Nanobody designs against a gammaproteobacterial sulfurtransferase

The target, a sulfurtransferase from Gammaproteobacteria: MLTADPLRRDSEGYLFDPEQWSETVAEAMAREADLTLSDDHWNVLRFMRRHLASEGVAPDVRHVVDFLVAQGELDKKRAKEHLFKLFPYGYMQQACKIAGFQRPRAWSTG

The starting nanobody, numbered sequentially along its chain: QVQLVESGGGSVQAGGSLRLSCAASGSTSGIINMGWYRQAPGKQRELVAAIYSSGFKDYADFVKGRFTISRDNAKNTVYLQMNSLKPEDTAVYYCKANLYSRDDPDGTEPYWGQGTQVTVSS

However plausible they seem, the structures and binding effects that follow were computed, not measured.

1. The first design put phenylalanine in place of Tyr52, proline in place of Lys57 and aspartate in place of Tyr100. Tyr52, in CDR2, had rested against the target's Asp40, Leu74 and His82, while Lys57 had no steady partner. Tyr100, in CDR3, had hydrogen-bonded to the target's Asp39 backbone and touched Asn43. The combination was predicted to diminish binding, so the starting nanobody remained the template for further edits. No reliable pose emerged, and no single edit could be blamed.

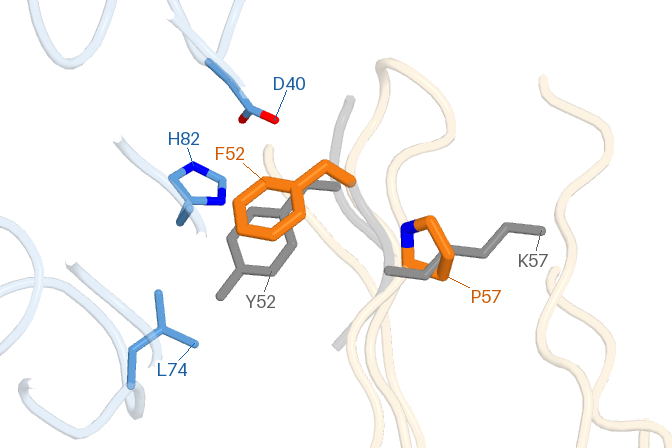
Phe52 and Pro57 with the target's Asp40, Leu74 and His82, showing old side chains in gray, new ones in orange and target residues in blue. Throughout, dashed lines are the polar contacts of just the one model drawn; the text goes by what most predictions agree on, which may be fewer bonds.

2. Next came threonine in place of Ser53, histidine in place of Phe56 and valine in place of Asp106. On the target, Ser53 had hydrogen-bonded to Asp40, Phe56 had leaned on His82 and Lys85, and Asp106 had contacted Phe67 and Gln71 and formed a salt bridge with Arg50. These edits were predicted to diminish binding, and the pose became uncertain. Valine cannot form that salt bridge, though the other edits may also have mattered.

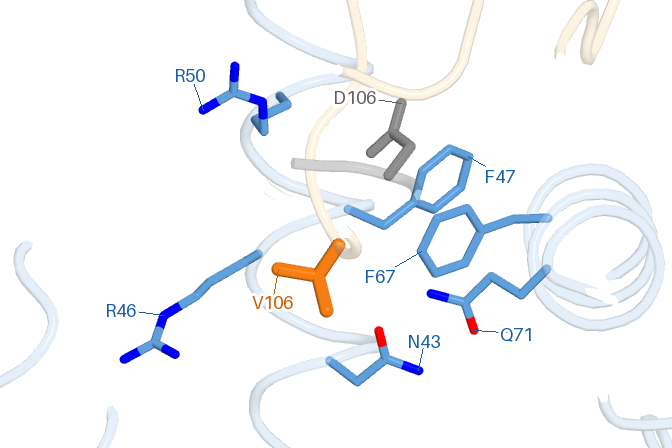
Valine in place of Asp106, near the target's Arg50, Phe67 and Gln71.

3. This design had asparagine in place of Gly30, a CDR1 residue with no steady target contact. The edit was predicted to diminish binding. No dependable pose was found, and the contacts offered no explanation.

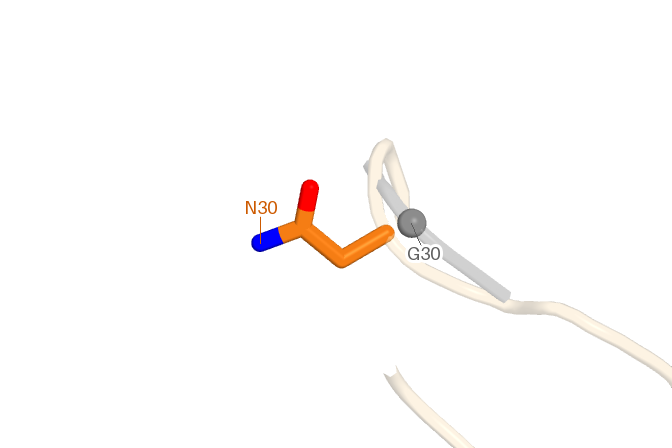
Asparagine in place of Gly30, with no target residue close enough to draw.

4. Asparagine in place of Tyr52 exchanged the ring lying on the target's Asp40, Leu74 and His82 for a short amide. It was predicted to diminish binding. The nanobody could not be placed with confidence, perhaps because a small polar group could not cover that patch.

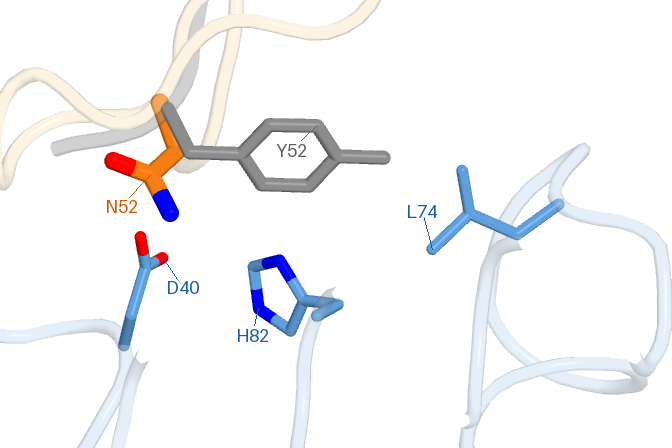
Asparagine in place of Tyr52, beside the target's Asp40, Leu74 and His82.

5. With alanine in place of Tyr100, a methyl group succeeded the ring that had met the target's Asp39 and Asn43. This was predicted to diminish binding and left the pose unresolved. Tyrosine's reach and hydrogen bonding probably helped anchor CDR3 to that helix.

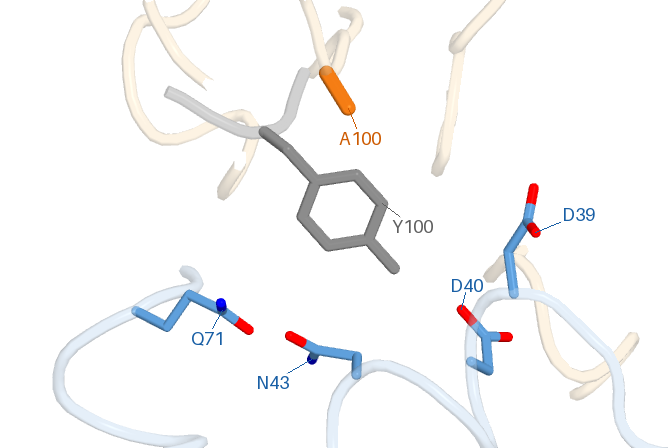
Alanine in place of Tyr100, near the target's Asp39 and Asn43.

6. Phenylalanine in place of Tyr52, now alone, removed the hydroxyl from the ring against the target's Asp40, Leu74 and His82. It was predicted to boost binding, and this design became the template. Phe52 kept all three partners. The nanobody's Phe56 gained contact with the target's Leu74, while its Tyr37 stopped packing against Glu73. The hydroxyl had made no evident hydrogen bond, so a plain ring was probably easier to bury.

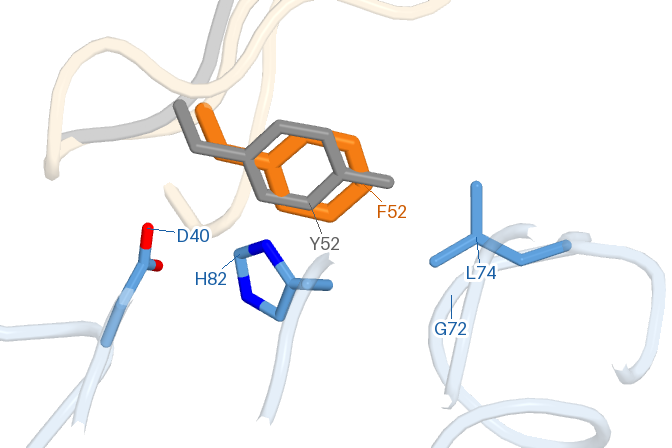
Phenylalanine in place of Tyr52, with the target's Asp40, Leu74 and His82.

7. This design combined alanine in place of Ile32, methionine in place of Phe52 and lysine in place of Asp106. Ile32 had touched the target's Gln71, Phe52 had covered Asp40, Leu74 and His82, and Asp106 had paired with Arg50 and touched Phe67. The set was predicted to diminish binding sharply, with no trustworthy pose. Lost packing and a positive charge facing Arg50 were both possible causes.

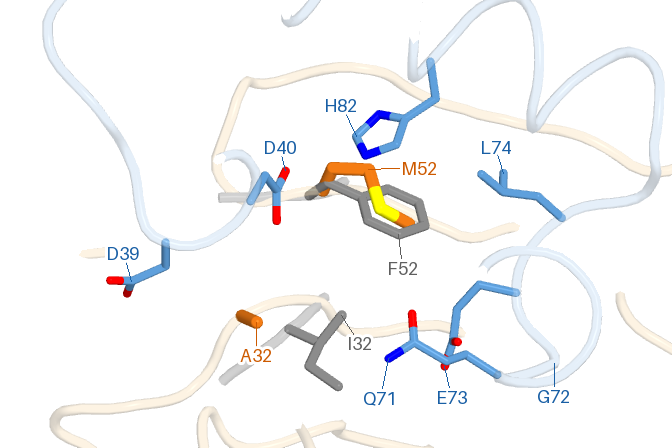
Met52 and Ala32, with the target's Asp40, Gln71, Leu74 and His82.

8. Histidine in place of Ser54 altered a residue that had hydrogen-bonded to the target's Asp40 through both backbone and side chain. The edit was predicted to diminish binding. No firm pose resulted, possibly because a ring could not reproduce serine's close fit against the carboxylate.

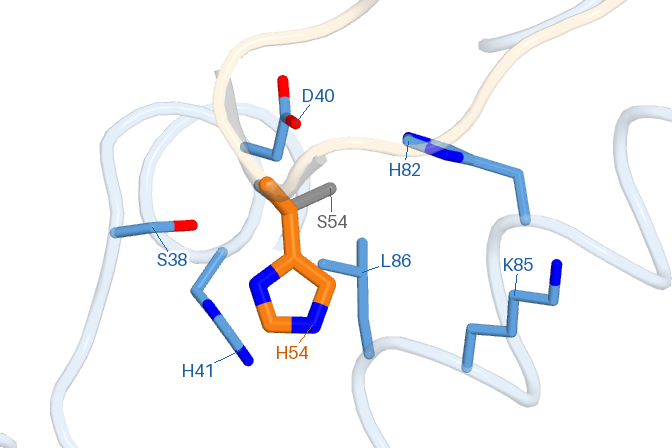
Histidine in place of Ser54, near the target's Asp40, His41 and His82.

9. Here there was asparagine in place of both Phe56 and Asp58, and tyrosine in place of Gly107. Phe56 had lain against the target's Leu74, Glu81, His82 and Lys85. Asp58 had touched Leu74 and formed a salt bridge with Arg78, while Gly107 had grazed Gln71. Together the edits were predicted to boost binding greatly, and all were carried into the template. The pose shifted: Asn56 hydrogen-bonded to the target's His82, Asn58 bonded to Arg78 and the Glu73 backbone, and Tyr107 brushed Arg50. The nanobody's Ile32 gained packing against Asn43, and its Leu47 and Ala50 against Glu73, although its two CDR2 serines lost some bonds to Asp40. Amides both donate and accept hydrogen bonds, which may have suited this mixed surface, but no edit could be credited individually.

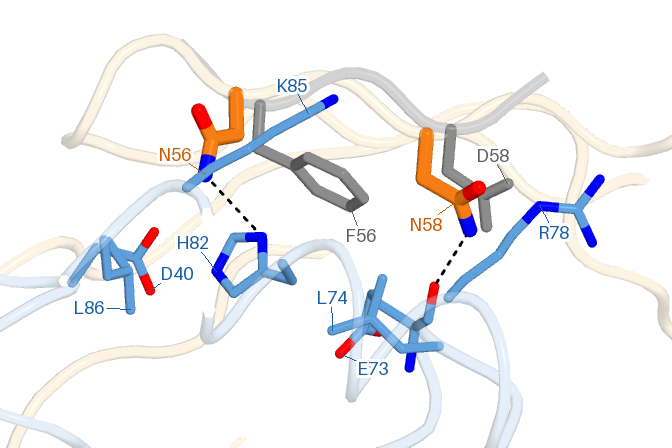
Asparagines in place of Phe56 and Asp58, with the target's Glu73, Arg78 and His82.

10. The next design had threonine in place of Ile31, serine in place of Asn56 and proline in place of Tyr59. Ile31 had skimmed the target's Asp39, Asn56 had bonded to His82 and packed against it and Lys85, and the Tyr59 backbone had bonded to Arg78. The edits were predicted to diminish binding severely. Both hydrogen bonds and the light Asp39 contact survived, but Ser56 lost the packing. That loss, or strain from proline, may have contributed.

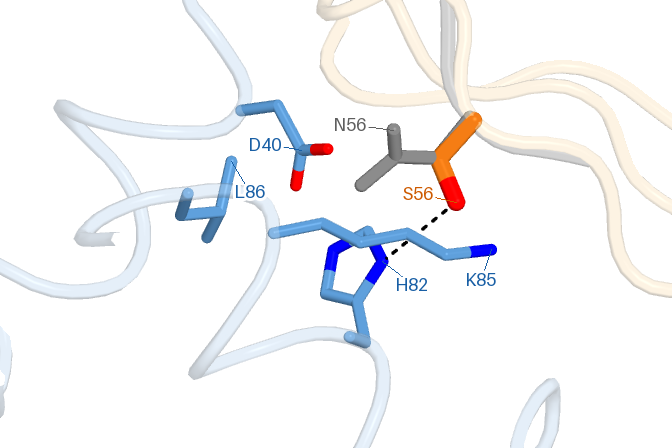
Serine in place of Asn56, near the target's His82 and Lys85.

11. Leucine in place of Ile32 moved the branch point of a side chain resting on the target's Asn43. It was predicted to diminish binding. Leu32 additionally reached Asp39 and Asp40, and the nanobody's Ser53 and Ser54 regained backbone bonds to Asp40, but its Asp106 lost contacts with the target's Arg50. The local gains may have come at the expense of CDR3's fit.

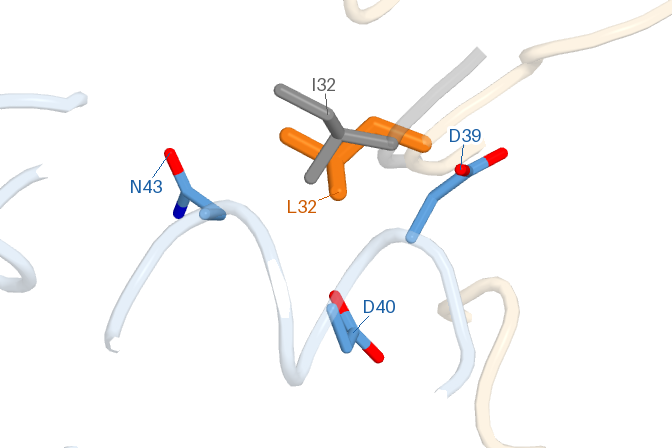
Leucine in place of Ile32, with the target's Asp39, Asp40 and Asn43.

12. This design carried arginine in place of both Ser53 and Ser54, and glutamate in place of Tyr100. The serines had hydrogen-bonded at the target's Asp39 and Asp40, while Tyr100 had spanned Asp39, Trp42, Asn43 and Arg46. The trio was predicted to diminish binding greatly and gave no credible pose. Crowding by the arginines and loss of the ring could each have played a part.

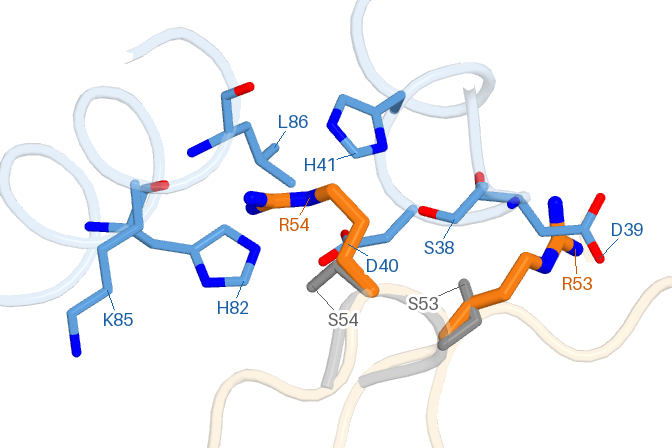
Arginines in place of Ser53 and Ser54, near the target's Asp39 and Asp40.

13. Leucine in place of Ser53 changed the residue that had hydrogen-bonded to the backbone of the target's Asp39 and Asp40. On its own, it was predicted to diminish binding steeply. The pose was indeterminate, and a bulky side chain without a hydroxyl probably fitted poorly so near the target's backbone.

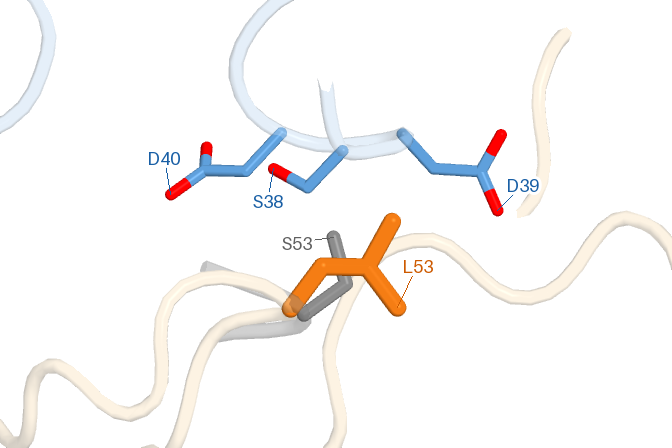
Leucine in place of Ser53, beside the target's Ser38, Asp39 and Asp40.

14. Arginine in place of Ser53, this time alone, brought a positive charge to the site of those same backbone bonds. It was predicted to diminish binding heavily. Arg53 did form a salt bridge with the target's Asp39, but serine's bonds to the target's backbone disappeared. The nanobody's Phe52 also lost contact with Asp40, and its Tyr100 lost the bond to Asp39. Small size and a well-placed hydroxyl apparently mattered more than complementary charge.

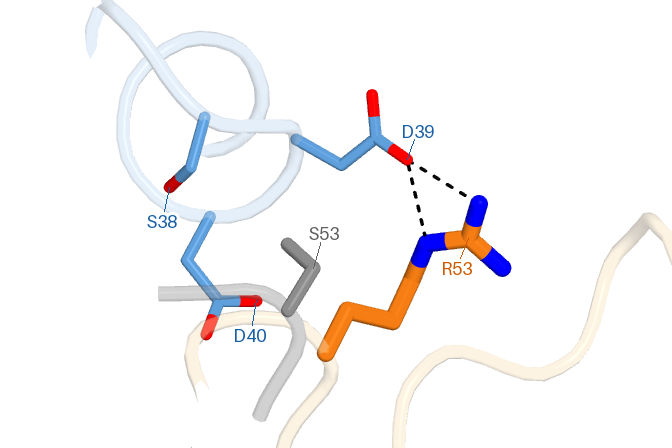
Arginine in place of Ser53, with the target's Ser38, Asp39 and Asp40.

15. Then came leucine in place of Phe52, phenylalanine in place of Asn98 and asparagine in place of Tyr107. On the target, Phe52 had covered Asp40, Leu74 and His82, Asn98 had hydrogen-bonded to Glu73, and Tyr107 had brushed Arg50. The design was predicted to diminish binding by a wide margin, with no settled pose. Losing the flat ring at 52 or the polar partner for Glu73 could have contributed.

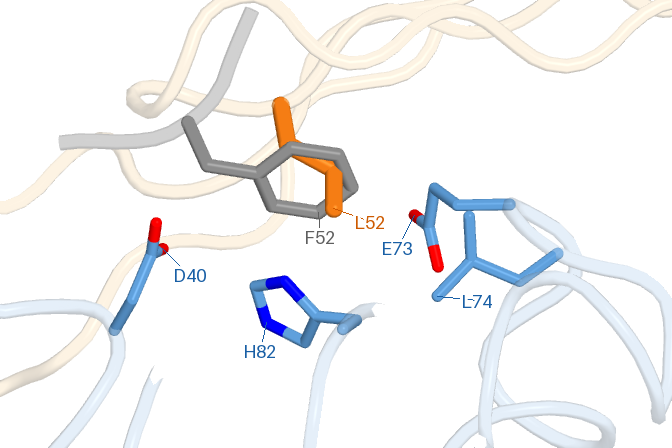
Leucine in place of Phe52, near the target's Asp40, Leu74 and His82.

16. Arginine in place of Asn98 lengthened a CDR3 side chain that had hydrogen-bonded to the target's Glu73. The edit was predicted to boost binding and was kept. Arg98 formed a salt bridge with Glu73, bonded to the Gln71 backbone and packed against both residues. The nanobody's Tyr37, Leu47 and Ala50 lost contacts with Glu73, while its Phe52 gained one. Arginine's reach and charge probably suited this acidic loop.

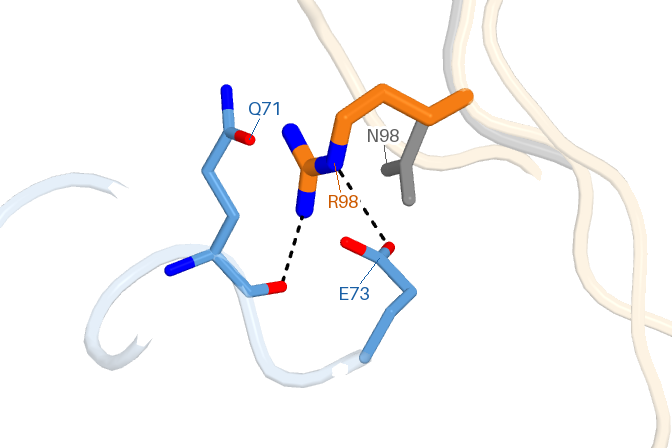
Arginine in place of Asn98, with the target's Gln71 and Glu73.

That last design was the best overall, carrying Phe52, Asn56, Asn58, Arg98 and Tyr107. It had a confidently modelled interface and was predicted to bind far better than the starting nanobody.

Its sequence: QVQLVESGGGSVQAGGSLRLSCAASGSTSGIINMGWYRQAPGKQRELVAAIFSSGNKNYADFVKGRFTISRDNAKNTVYLQMNSLKPEDTAVYYCKARLYSRDDPDYTEPYWGQGTQVTVSS

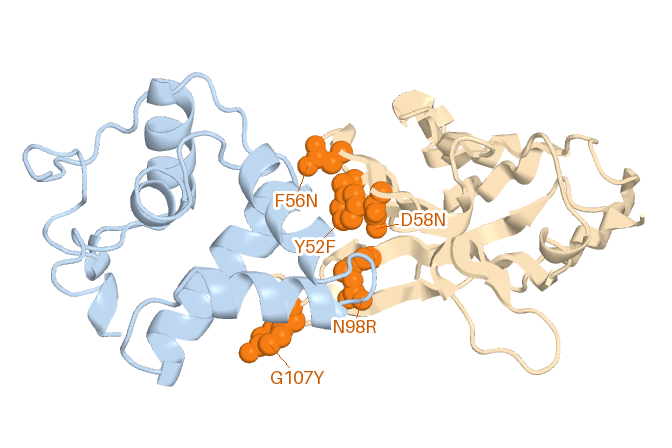
The final complex, with the target pale blue, the nanobody pale orange and the changed side chains as orange spheres.

The predictions favored a binder with two aromatic anchors: phenylalanine at 52 over the target's Asp40, Leu74 and His82, and tyrosine at 100 along the helix bearing Asp39, Asn43 and Arg46. They favored serines at 53 and 54 for close hydrogen bonding around the target's Asp39 and Asp40, and arginine at 98, alongside Lys96, to pair with its Glu73. Asparagines at 56 and 58, facing the target's His82 and Arg78, were favored as a package with Tyr107. The binder's Asp61 and Asp106 held contacts with the target's Arg78 and Arg50, respectively, though neither was tested alone.

The predictions argued against shrinking either aromatic anchor, against bulky residues at 53 or 54, even an arginine that gained a salt bridge, and against replacing the binder's Gly30 with asparagine or its Ile32 with leucine.